# Side-chain changes in a minibinder against HNS binding protein

The target was HNS binding protein: MAITKRLTCKFDMKIVFTSEDVESYSREMVEITKGYVSGEKQDGLTRKMVETAVEHGVEAAIELHLKSVLASRLKDELQEDGAALSNISVGFKQ

The starting minibinder was: SKKSIFSVLFDEVANHPERYDHIESDNSEDELREIQKEALRLLQAEMAAIGKPLSAVEEFLLLLRVTRIAMEKEKAKKAAAQ

Backbone model:
């Protein structure tokens, strides 16, 4: 008889964005928005970030970016043989 | 100097775009094509009218504006077709 355990892990993160970080983000957003407008092939997240920035503002795009990448990276860094991660959720406080 | 967290986030998507293709656009492929066509037309007209280099912030705001106009135009076409 095999033994299966299901665990839930929760932790908080604080990320501080300097004015230099915001400037750097704006430069990158220019490039991906140019790509969007010029019809360059883009992945789903990049397209959604542009659409989100247009409709809801750049802070919403930053949140989408963080949520998507952190969920992917947590899966990539923590998954091991015999230990699968599922239902990875990233939320924003306040 | 030191690599910003935003640079790490952009690099991740650039290096592994396949991990993020499941995230769906608000617009269909046909809608996106029309949005891109109109946004590019407006961008080219605005850049020609301005006639000088823009700062990163100015260029970003222009890009957001022309893209928003194009998206609103496509929404209006879709609503009229119903």
């Amino acid at each position: 008889m095999a033994i299966t355990k299901r665990l839930t892990c929760k932790f908080d993160m604080k990320i501080v964005f300097t004015s230099e970080d915001v400037e750097s983000y704006s430069r990158e957003m220019v490039e991906i928005t140019k790509g969007y407008v010029s019809g360059e092939k883009q992945d789903g997240l990049t397209r959604k970030m542009v659409e989100t920035a247009v409709e809801h503002g750049v802070e919403a795009a930053i949140e989408l970016h963080l949520k998507s990448v952190l969920a992917s990276r947590l899966k990539d860094e923590l998954q091991e043989d015999g230990a699968a991660l599922s239902n990875i959720s990233v939320g924003f406080k306040q | 100097s030191k690599k910003s967290i935003f640079s790490v986030l952009f690099d991740e998507v650039a290096n592994h775009p396949e991990r993020y293709d499941h995230i769906e656009s608000d617009n269909s492929e046909d809608e996106l094509r029309e949005i891109q066509k109109e946004a590019l037309r407006l961008l080219q007209a605005e850049m020609a009218a301005i006639g000088k280099p823009l700062s990163a912030v100015e260029e970003f705001l222009l890009l957001l504006r022309v893209t928003r106009i194009a998206m609103e135009k496509e929404k209006a076409k879709k609503a009229a077709a119903q």

All structures and outcomes below are computed predictions, untested by experiment.

## The first two helices and their connecting loop

The first step changed binder L to M at position 40, a helix 2 site resting against target V37. The score was essentially unchanged, and the starting sequence remained the working design. Methionine also reached target S38, apparently to no advantage.

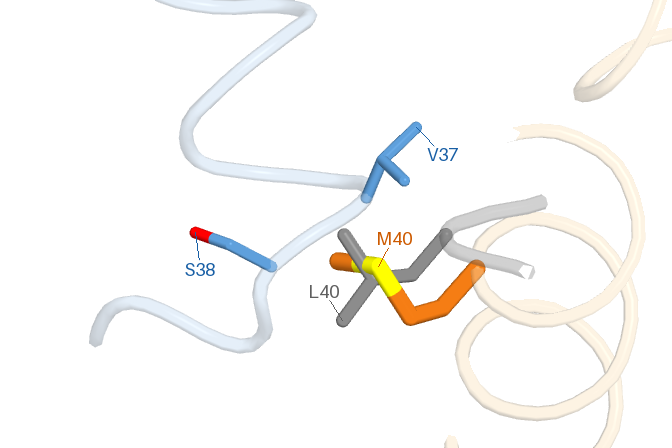
L to M at position 40, with the old side chain gray, the new orange, and target V37 and S38 blue. Only one of the repeated predictions is pictured each time, with dashes for its possible hydrogen bonds; some don't hold up in repeat predictions, and the text doesn't count them.

Next came L to A at position 9, in helix 1, where leucine touched target H65, L66 and V69. The modelled interface improved, and the change was kept. Alanine gave up L66, while binder F6 gained target I15 and L66, suggesting that a small residue let its aromatic neighbour settle in.

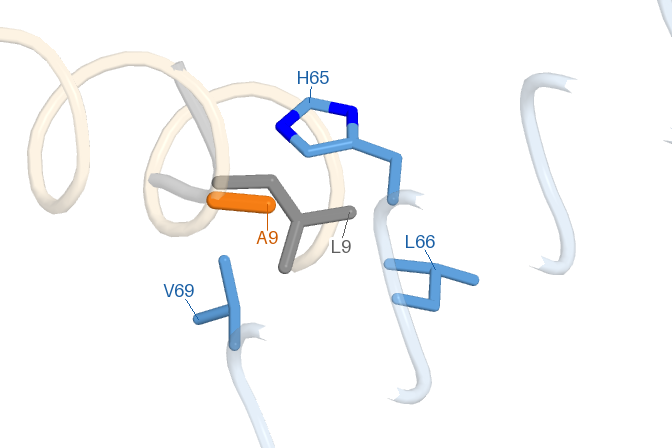
L to A at position 9, with target H65, L66 and V69.

In the loop, P to N at position 17 replaced a proline lying against target D43. The variant scored about level with the working design and was set aside. Asparagine only grazed D43, so that contact probably mattered little.

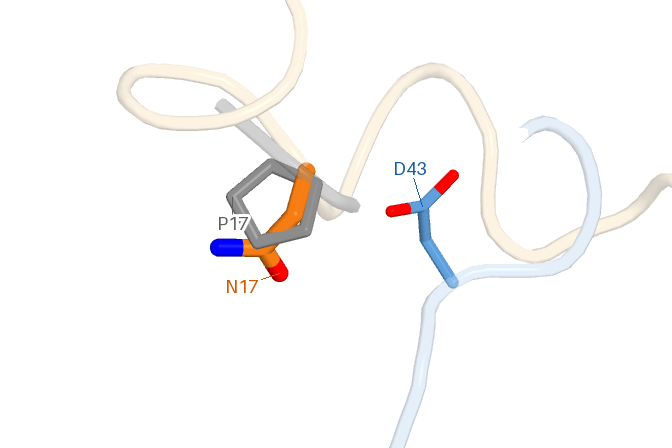
P to N at position 17, with target D43.

One step paired Y to S at position 20 with L to F at position 43. The loop tyrosine touched target L45, S68 and V69 and hydrogen-bonded to S72 and, backbone to backbone, G44 and L45; the helix 2 leucine hardly reached target V37. The pair was far inferior by the score. Serine retained only L45 packing, while phenylalanine met target K34. Losing the loop's anchor was the likelier cause, though neither change was tried alone.

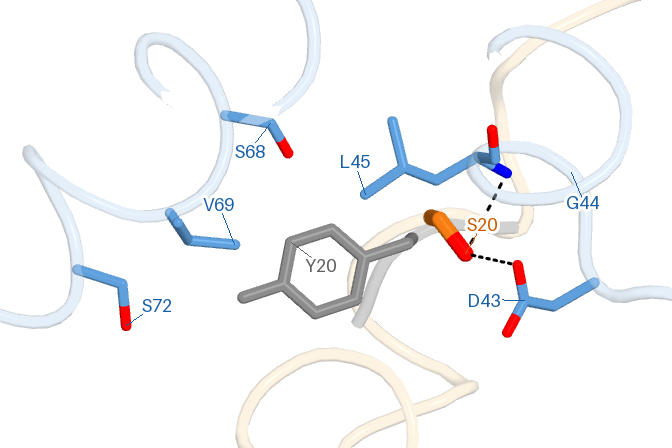
Y to S at position 20, with target G44, L45, S68, V69 and S72.

P to H at position 17, beside target D43, came with E to L at position 59, where the helix 3 glutamate touched target V30 and formed a salt bridge with K34. The score held roughly steady, and neither was kept. The D43 and V30 contacts survived, and the lost bridge appeared dispensable.

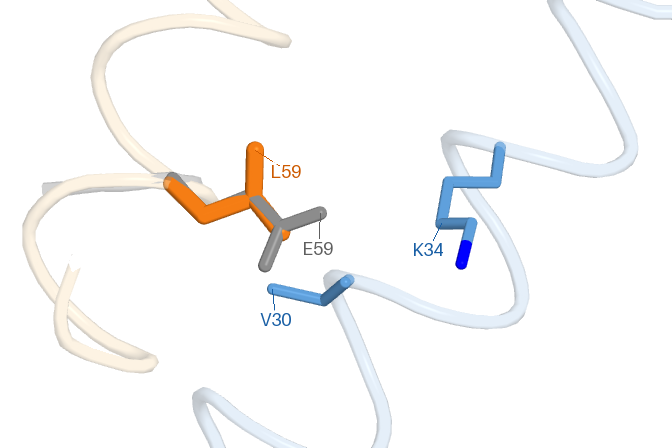
E to L at position 59, with target V30 and K34.

Helix 1 then received A to Q at position 9 and E to Q at position 12. Alanine had touched target H65 and V69; glutamate had touched V69 and paired with R73. The modelled interface deteriorated sharply. Binder Q9 reached target L66, as leucine had, and binder Q12 lacked the salt bridge. Renewed bulk, lost charge or both may have been responsible.

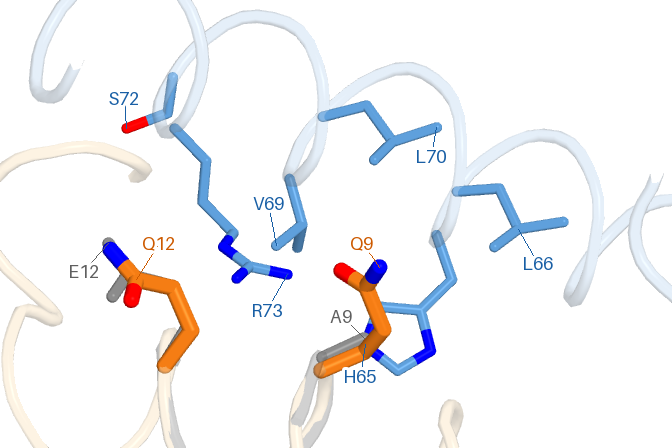
A to Q at position 9 and E to Q at position 12, with target H65, L66, V69 and R73.

## Helix 3, the loop and the aromatic core

Helix 3 took F to W at position 60 and K to R at position 75. Phenylalanine lay against target S26, M29 and V58, while lysine had no stable partner. This variant was superior by the score and became the working design. Tryptophan added target Y25 and a hydrogen bond to T33, and arginine formed a salt bridge with target E55. Either the broader ring or the charge pair could explain the gain.

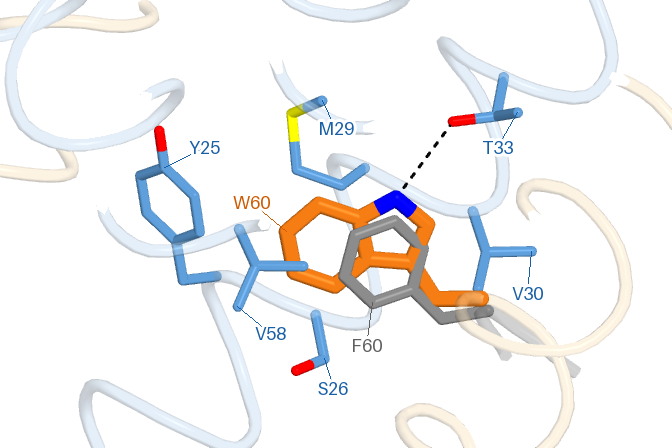
F to W at position 60, with target Y25, S26, M29, T33 and V58.

R to Y at position 19 removed a loop arginine that paired with target D76 while sitting near the similarly charged R73. The modelled interface deteriorated. Tyrosine only brushed target S72 and D76, and binder E12 lost its bridge to R73. The lost charge pairs presumably outweighed any relief from repulsion.

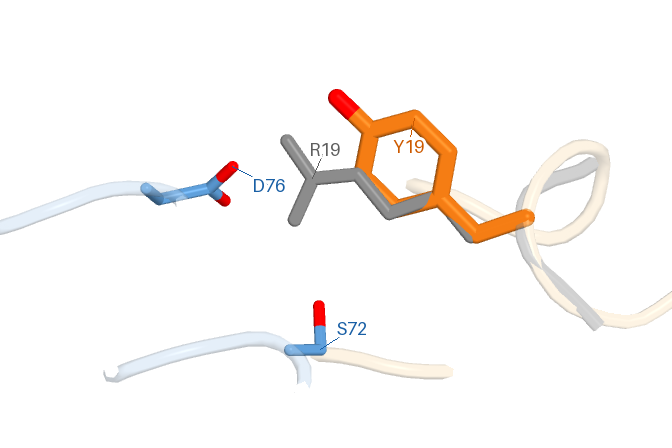
R to Y at position 19, with target S72 and D76.

I to S at position 23 accompanied T to Y at position 67. The loop isoleucine touched target G44, L45 and K48, and the helix 3 threonine touched target Y36 and V54. The result was inferior by the score. Tyrosine added target V37, but serine made little contact and binder D26 lost its bonds to target K48 and E51, hinting at a loosened loop.

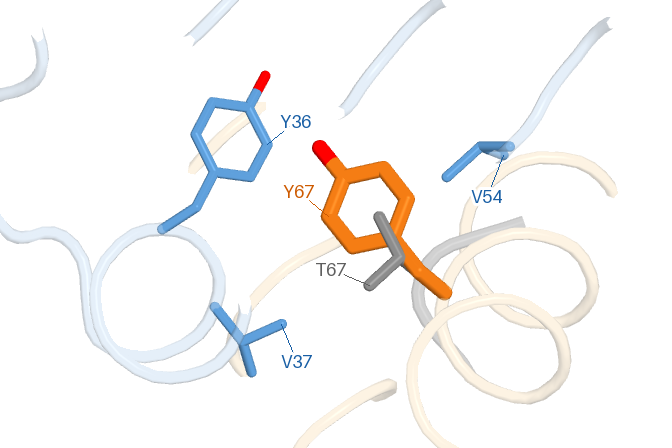
T to Y at position 67, with target Y36, V37 and V54.

The following step combined F to G at position 6 with A to S at position 9. Phenylalanine sat among target I15, F17, D21, Y25 and L66, and alanine against H65 and V69. A large deterioration followed. Serine preserved alanine's contacts, whereas glycine left the ring's site nearly empty. That cavity, with glycine's poor helix-forming tendency, seemed the main cause.

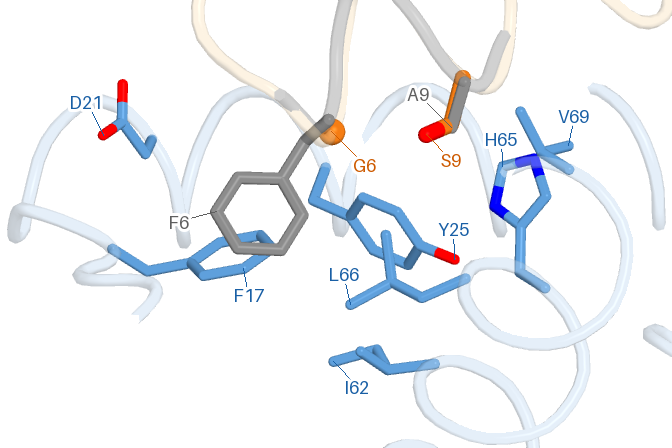
F to G at position 6 and A to S at position 9, with target F17, Y25, H65, L66 and V69.

W to Q at position 60 replaced the ring that contacted target Y25, S26, M29, T33 and V58. By the score, the variant was inferior. Glutamine hydrogen-bonded to target S26 and touched M29 and V30, but lost Y25, T33 and V58. This largely hydrophobic site appeared to prefer an aromatic surface.

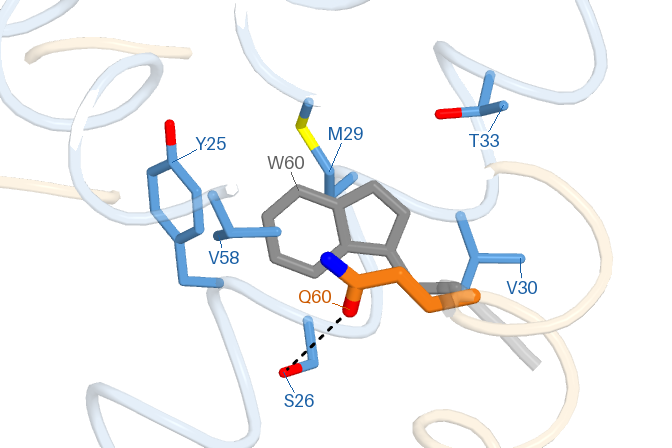
W to Q at position 60, with target Y25, S26, M29, V30 and V58.

## Helix 2 and the surrounding contacts

Helix 2 received E to D at position 29 and L to Y at position 43, where neither original residue touched the target consistently. The modelled interface improved, and both changes were carried forward. Aspartate remained unengaged, while tyrosine lay against target K34, a plausible but unisolated source of the gain. Binder W60 lost its hydrogen bond to target T33, suggesting that this bond was not essential.

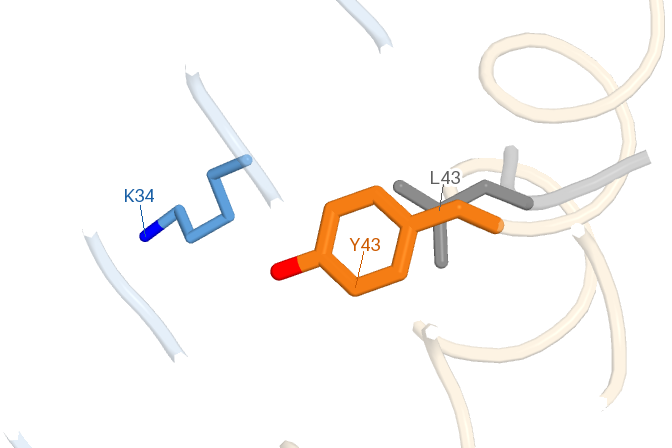
L to Y at position 43, with target K34.

V to D at position 13 was combined with L to F at position 40. The helix 1 valine lightly touched target D43, L45, T46, H65 and V69; leucine rested on target V37. The variant proved far inferior by the score. Aspartate hydrogen-bonded to H65, which lost its bond to the binder A9 backbone, and phenylalanine added target S38. Methionine had reached S38 harmlessly, so a partly buried charge at position 13 was the stronger suspect.

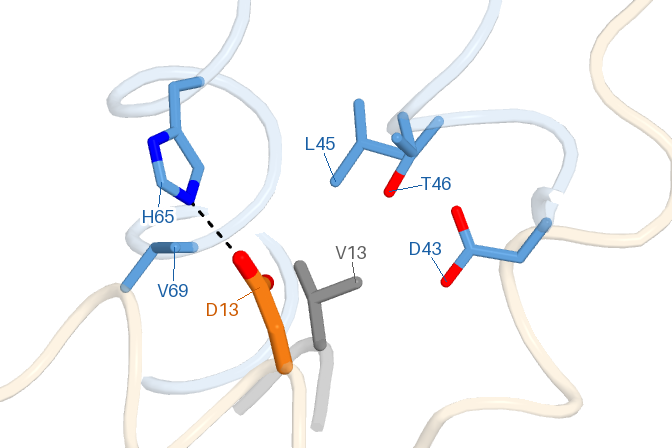
V to D at position 13, with target D43, L45, T46, H65 and V69.

Another step joined P to K at position 17, next to target D43, with L to F at position 64, where helix 3 met target A53. The modelled interface deteriorated greatly. Lysine scarcely reached D43, phenylalanine met target T33 instead of A53, and binder Y43 lost target K34. Since position 17 had tolerated other residues, the ring was probably too bulky.

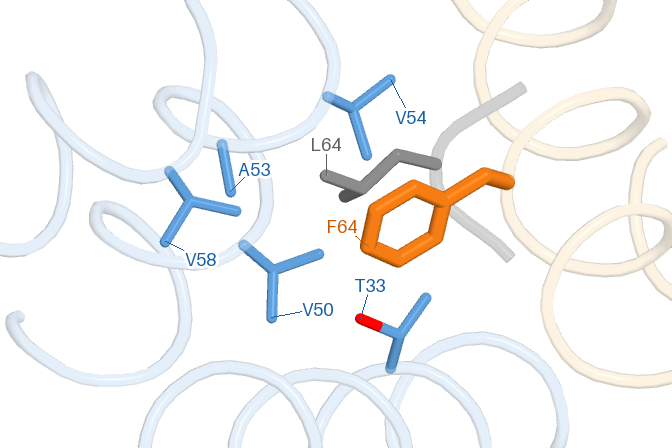
L to F at position 64, with target T33, V50, A53, V54 and V58.

A to I at position 56 enlarged a helix 3 residue touching target S26 and R27. The result was inferior to the working design by the score. Isoleucine added target V30, but binder Y43 again lost target K34, perhaps because the extra bulk shifted the helices.

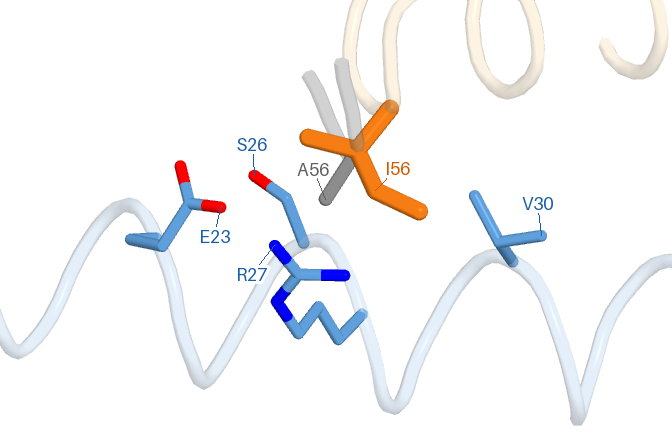
A to I at position 56, with target S26, R27 and V30.

F to S at position 10 came with I to Q at position 23. The helix 1 phenylalanine contacted target Y25, E28, M29, I32 and H65; isoleucine touched target G44, L45 and K48, with a backbone hydrogen bond to R47. The modelled interface deteriorated. Serine hydrogen-bonded to E28 and glutamine merely skimmed G44, apparently poor compensation for the lost packing.

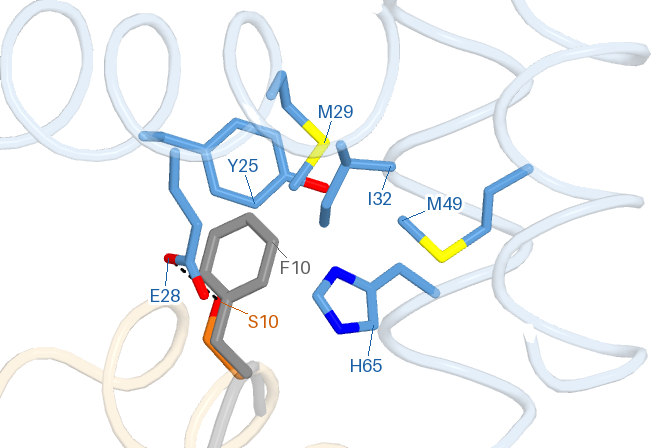
F to S at position 10, with target Y25, E28, M29, I32 and H65.

S to D at position 4 was paired with L to I at position 63. Serine, just before helix 1, grazed target D21, and the helix 3 leucine touched target V30, T33 and K34. The score placed this variant below the working design. Aspartate brought a negative charge near D21, and isoleucine lost V30; repulsion and poorer fit may both have contributed.

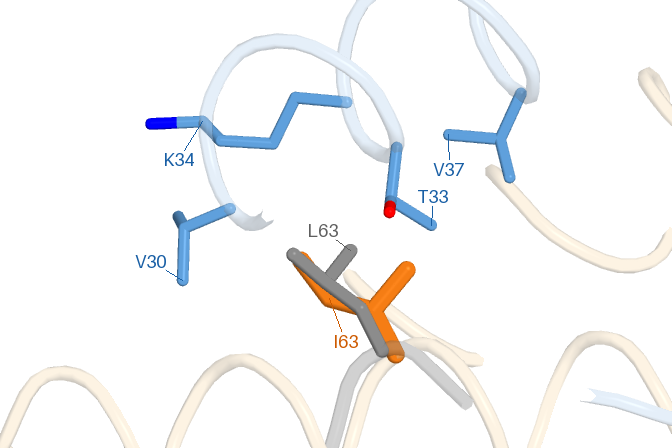
L to I at position 63, with target V30, T33 and K34.

## The interface as a whole

The best design carried A9, D29, Y43, W60 and R75. It was far superior to the start by the score, with a confidently predicted interface.

Its sequence was: SKKSIFSVAFDEVANHPERYDHIESDNSDDELREIQKEALRLYQAEMAAIGKPLSAVEEWLLLLRVTRIAMEKERAKKAAAQ

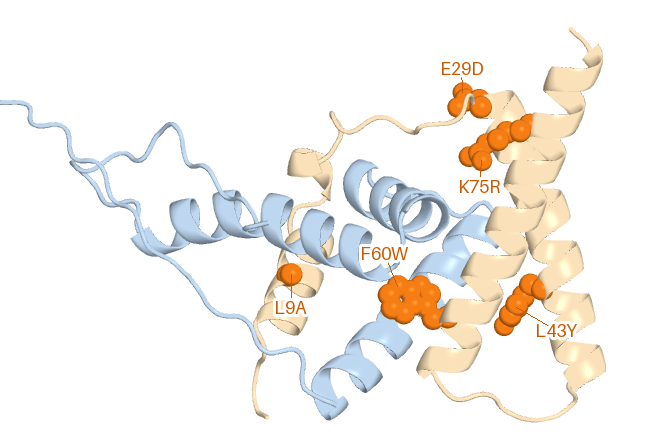
The final complex, with the target pale blue, the binder pale orange and the changed side chains as orange spheres.

The predictions favored aromatic binder residues at positions 6, 10 and 60, around target F17, Y25 and M29, with small residues at 9 and 56 and leucines at 63 and 64. In the binder loop, they favored Y20 and I23 against target L45. At the edges, they favored binder Y43 on target K34, and binder E12, R19 and R75 opposite target R73, D76 and E55, respectively. Many of these preferences rested on paired changes and remained tentative.

The predictions disfavored replacing the binder's hydrophobic anchors with small or polar residues, adding bulk at 9, 56 or 64, and placing negative charge at 4 or 13.